# Reading the interface of a ParE minibinder

The target is ParE, a plasmid stabilization protein from Alphaproteobacteria.

Target sequence: MQSHDLTLAAEEDLRGIWRYTYETWGFDQAETYFDRIEACCEAVGRKQAQSRALDGLPDGIRIHRCEHHYIVWLDGDRPIIIAILHERMDFMRRLKDRL

Starting minibinder, 94 residues: EEINFEEVDFKNLSDEEIEELAKALVEGSGVEDEEYKKELKEELKLFLKEIKKRGGKKAVIKLFVRLFGRLFERNGSPEARKFFSNLKAEAAAQ

Modelled complex:
Amino acid sequence: MQSHDLTLAAEEDLRGIWRYTYETWGFDQAETYFDRIEACCEAVGRKQAQSRALDGLPDGIRIHRCEHHYIVWLDGDRPIIIAILHERMDFMRRLKDRL
Amino acid sequence: EEINFEEVDFKNLSDEEIEELAKALVEGSGVEDEEYKKELKEELKLFLKEIKKRGGKKAVIKLFVRLFGRLFERNGSPEARKFFSNLKAEAAAQ
């Protein structure tokens, strides 16, 4: 049983990250990077990830930087991860359809 | 649908079998958006080729379940859900 949930959109983000990493650096690097991202997601679910709010996002939305991505979640007893976005992405534009 | 966990020998899949498995999984995904389905099929094919290349290694199959399993649990046809449920159970037994 996971200590957190992912929305469908966040799962799409994960698959996209894996595919990009695989196509750019190969399977072994993609597996290693995906393991790191999932470890961060687990830390979010266990309330062990450093988090902060971001101006312009609703109350209750938290972010954590994991490698070159930000994990974005709705905080609560069982956090719901709504996005996993590359650090260079425009968060407000990417999140508008998910909030 | 001919997909069965006990019948799929991942290390010996032909290119044709990979295509048919990916197609069957997309059809069993419950996804309606054509662009999403197109990307999902390519992702499935890419991963199935890696499972074969790595000889059906259980750790690679576990990663496959981690990447795709939740989608099929939520929206999958009975056959696709059974396929991933069986793989998930095998991964959890480690």

The site is mostly helical. ParE offers an aromatic patch of Trp18, Tyr22, Phe27 and Phe34, along with Arg15 and the acidic Glu11, Glu12, Asp28, Asp35 and Glu38. The binder meets it with helices 2 and 3.

All structures and outcomes here are computed predictions, not measurements. Each variant is made from, and compared with, the reference, meaning the best design so far.

## 1. R54F

Q: How does R54F compare with the reference in affinity?

A: It is predicted to fall short. Binder Arg54, on helix 2, rests against target Phe27 and forms a salt bridge with Asp28. Phenylalanine keeps neither contact, despite the aromatic neighbour.

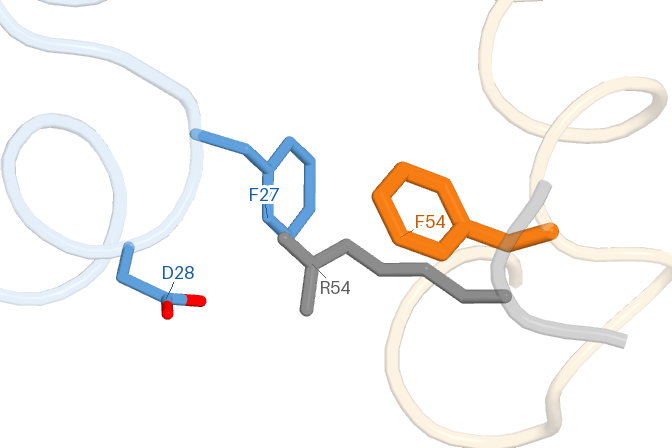
R54F near target Phe27 and Asp28, with the old side chain gray, the new one orange and target residues blue. Throughout, dashed lines are the polar contacts of just the one model drawn; the discussion ignores those that don't recur across predictions.

## 2. R74H

Q: Does R74H bind better or worse?

A: About the same, by prediction. Binder Arg74, on helix 3, hydrogen-bonds to the target's Leu6 backbone and pairs with its Glu11. Histidine loses both, though new contacts from binder Tyr36, Leu40 and Arg70 may compensate.

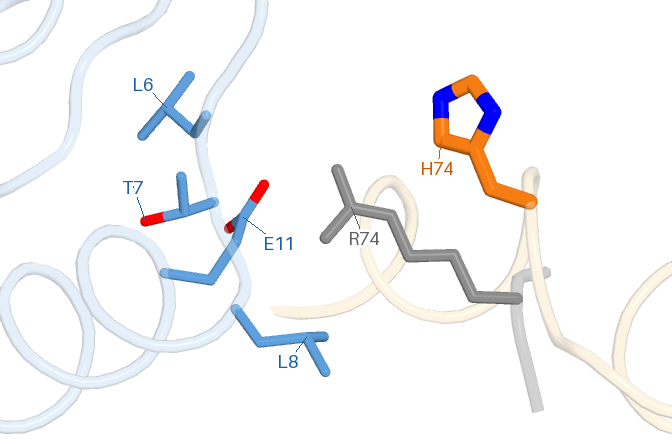
R74H near target Leu6 and Glu11.

## 3. R74A

Q: With R74A, is binding tightened or loosened?

A: Seemingly neither, in the model. Alanine gives up the same two links, while binder Tyr36 gains packing against target Arg15. Binder Arg74 looks dispensable despite its contacts.

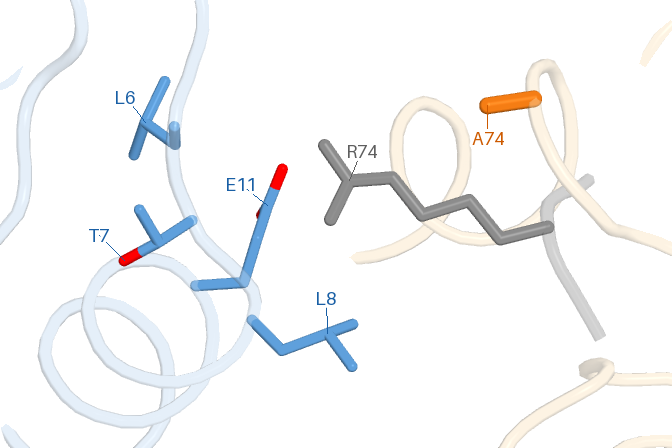
R74A near target Leu6 and Glu11.

## 4. L71R

Q: How does L71R measure up?

A: Its predicted affinity is lower. Binder Leu71, on helix 3, only grazes target Leu8, Glu11 and Arg15. Arginine packs against Leu8, but binder Arg70 trades its salt bridge with target Glu11 for contacts with Gln2 and Leu6. The added charge may unsettle its neighbour.

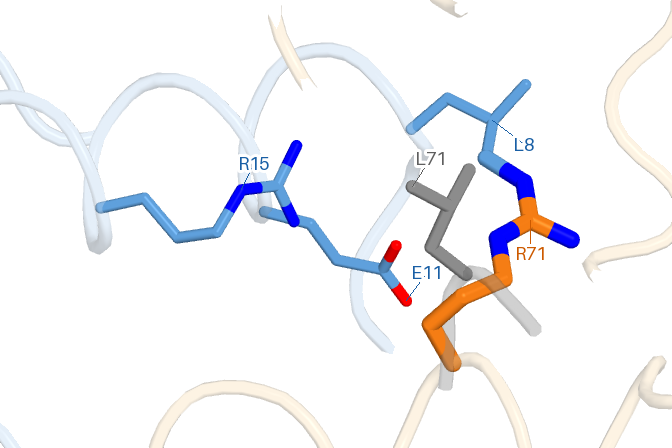
L71R near target Leu8, Glu11 and Arg15.

## 5. L67W

Q: Is L67W a better or worse binder?

A: Far worse, by prediction. Binder Leu67, on helix 3, nestles against target Arg15, Trp18 and Phe34, with a backbone hydrogen bond to Arg15. Tryptophan yields no reliable binding arrangement, perhaps because its rings are too bulky.

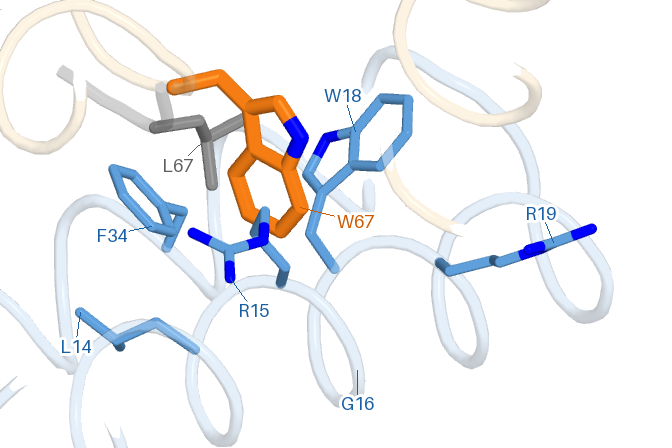
L67W near target Arg15, Trp18 and Phe34.

## 6. L67Y

Q: Does L67Y tighten or loosen binding?

A: It greatly loosens modelled binding. Again the binder cannot be placed with confidence. The space leucine fills seems unsuited to a large, rigid ring.

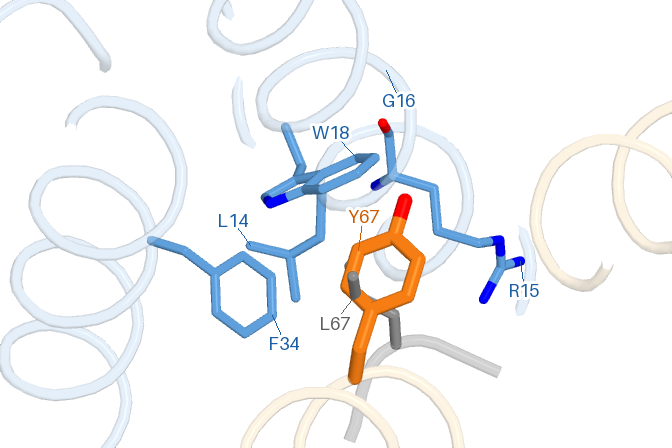
L67Y near target Arg15, Trp18 and Phe34.

## 7. R54W

Q: Where does R54W stand against the reference?

A: Below it in predicted affinity. Tryptophan holds neither target Phe27 nor Asp28. Nearby packing shifts, and binder Glu39 approaches target Glu12, a potentially repulsive pairing.

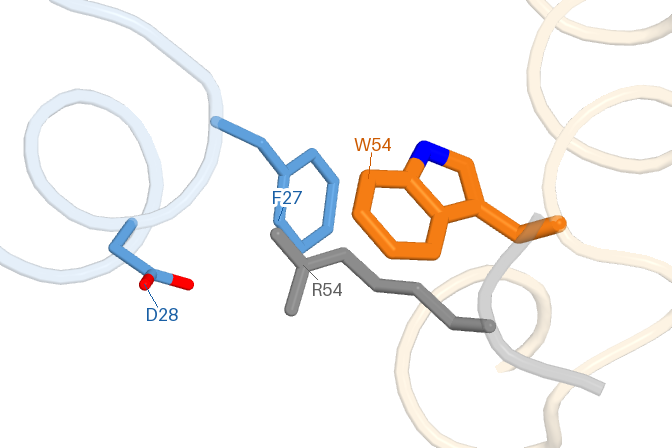
R54W near target Phe27 and Asp28.

## 8. R54E

Q: Would R54E bind better or worse?

A: Worse; predicted binding drops. Glutamate cannot form arginine's salt bridge with target Asp28 and finds no lasting contact. Since neutral rings also fall short, losing arginine's contacts is a likelier cause than repulsion alone.

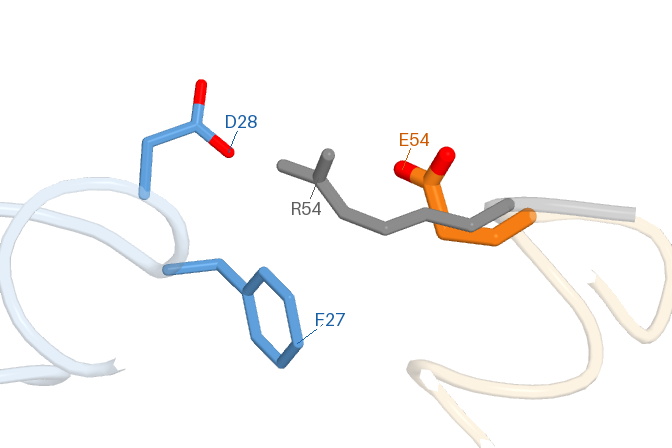
R54E near target Phe27 and Asp28.

## 9. E50R

Q: Is the hold tighter or looser with E50R?

A: Much looser, by prediction. Binder Glu50, on helix 2, hydrogen-bonds to target Tyr22 and lies against both Tyr22 and Phe27. With arginine, the complex has no dependable geometry. Glutamate can accept a hydrogen bond from tyrosine's hydroxyl, which may be what is missed.

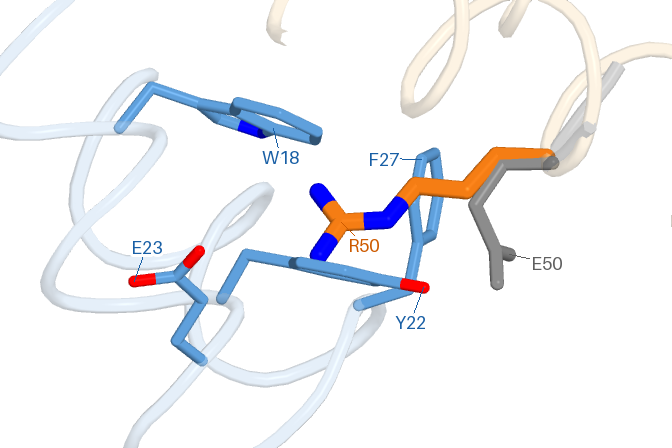
E50R laid onto the earlier design's pose, near target Tyr22 and Phe27.

## 10. L67A

Q: How does L67A compare in affinity?

A: It is predicted to fall far short. Alanine keeps the backbone hydrogen bond to target Arg15 but loses the packing against Arg15, Trp18 and Phe34. Binder Phe47 also leaves target Phe27. With smaller and larger residues both costly, leucine's fit appears to be what matters.

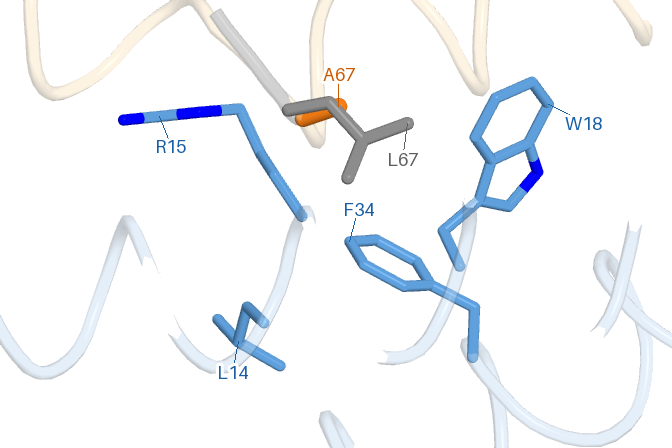
L67A near target Arg15, Trp18 and Phe34.

## 11. R70H

Q: Does R70H improve or weaken binding?

A: Neither; the prediction is about the same. Binder Arg70, on helix 3, packs and pairs with target Glu11, whereas histidine merely brushes Glu11 and Gln2. A new salt bridge between binder Arg74 and target Asp5 may offset the loss.

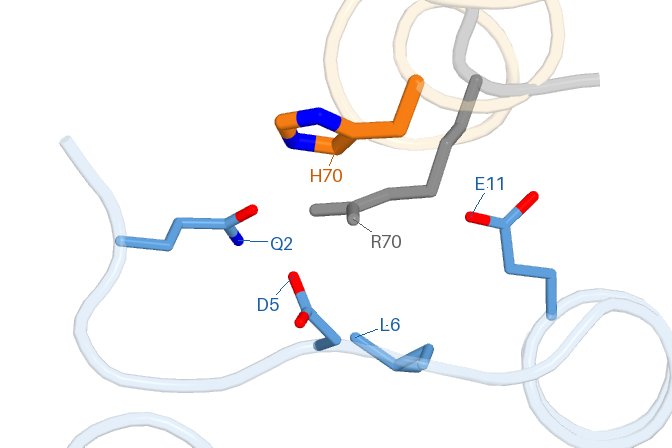
R70H near target Gln2, Asp5 and Glu11.

## 12. E50K

Q: With E50K, is binding tightened or loosened?

A: Greatly loosened, in the model. Lysine leaves no trustworthy placement to compare with glutamate's contacts at target Tyr22 and Phe27. Like arginine, it removes an acceptor and reverses the charge, and either could be responsible.

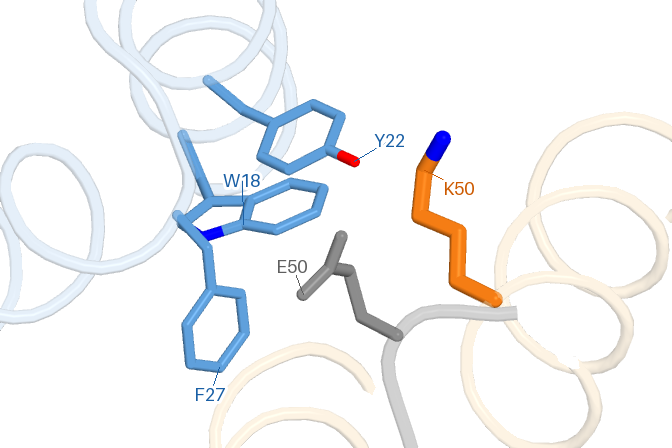
E50K near target Trp18, Tyr22 and Phe27.

## 13. Y36K

Q: How does Y36K fare against the reference?

A: It is predicted to outperform it. Binder Tyr36, on helix 2, leans on target Glu12 and hydrogen-bonds to Arg15. Lysine drops that bond, keeps the packing and adds a salt bridge to Glu12, so charge pairing probably explains the gain. This variant becomes the reference.

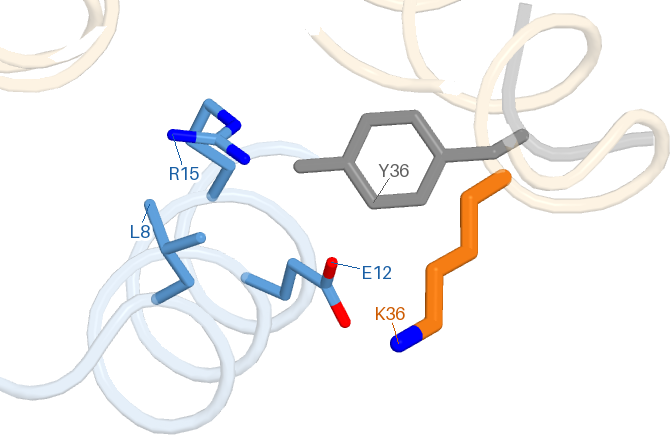
Y36K near target Glu12 and Arg15.

## 14. K45R

Q: With K45R added, does the variant bind ParE better or worse than the reference?

A: Better; predicted binding improves. Neither residue at this helix 2 position keeps steady contact with ParE, so direct contacts do not explain it. Binder Glu42 now packs against target Arg19, possibly an indirect effect. The edit is carried forward with Y36K.

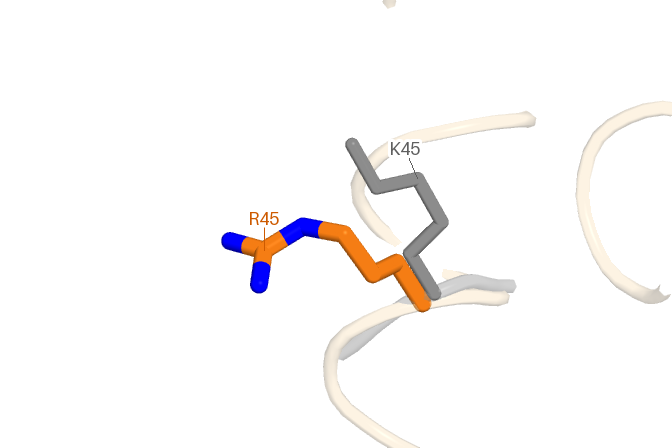
K45R, with no target residue close enough to draw.

## 15. F47I

Q: Does F47I tighten or loosen the hold?

A: It tightens it, by prediction. Binder Phe47, on helix 2, touches target Trp18 and Phe27, while isoleucine keeps only Trp18. Relative to the reference, binder Leu46 gains target Glu23, binder Leu67 recovers its backbone bond to target Arg15, and binder Leu63 loses target Glu31. The smaller side chain may let the helices settle better. This edit is kept too.

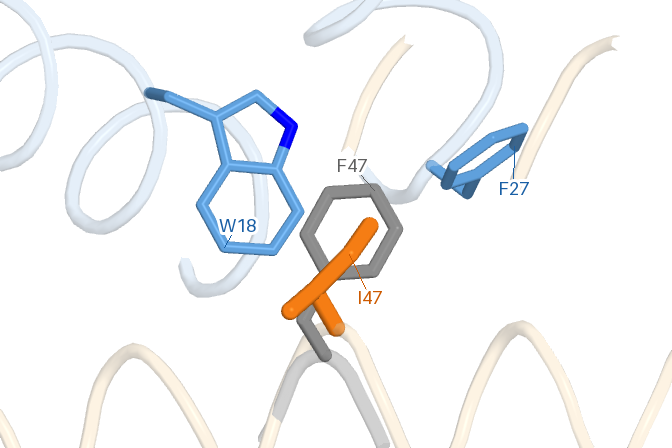
F47I near target Trp18 and Phe27.

## 16. I47W

Q: How does I47W compare with the reference?

A: Its predicted affinity falls far short. Tryptophan reaches target Phe27 as well as Trp18, but binder Lys36, Glu42 and Glu43 lose packing against target Glu12, Arg19 and Arg15, respectively. Its bulk may push helix 2 out of position.

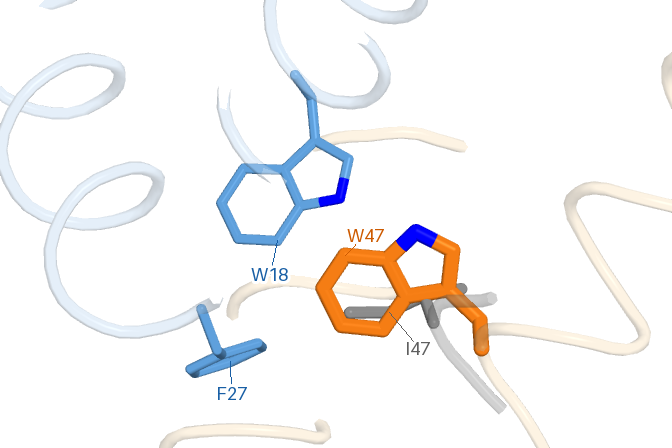
I47W near target Trp18 and Phe27.

## What ParE wants from a binder

The best design is Y36K+K45R+F47I, with a confidently modelled interface and far better predicted binding than the start.

Final sequence: EEINFEEVDFKNLSDEEIEELAKALVEGSGVEDEEKKKELKEELRLILKEIKKRGGKKAVIKLFVRLFGRLFERNGSPEARKFFSNLKAEAAAQ

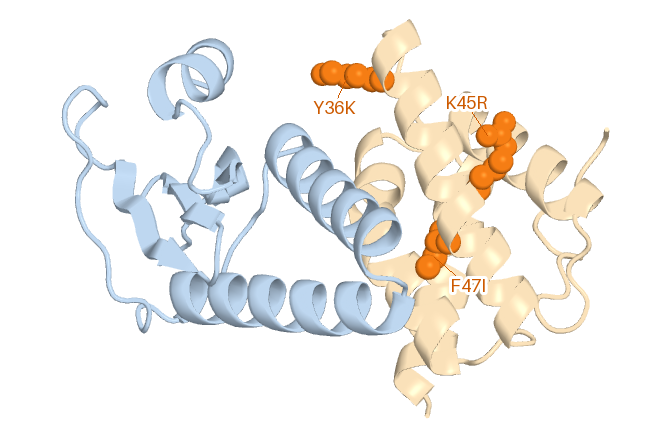
The final complex, with the target pale blue, the binder pale orange and the Y36K+K45R+F47I side chains as orange spheres.

The predictions favor medium-sized aliphatic side chains against ParE's aromatic patch: leucine at binder position 67 and isoleucine at 47. Binder Leu46, Val60 and Leu63 also cover this patch, though no variant tests them.

Around that core, they favor matched polar partners: binder Glu50 for target Tyr22, binder Arg54 for target Asp28, and binder Lys36 for target Glu12. Arginine at binder position 45 seems to help indirectly, while 70 and 74 each tolerate the replacements tried.

In the binder, they disfavor large rings or alanine at 67, tryptophan at 47, positive charge at 50, aromatic or acidic residues at 54, and arginine at 71.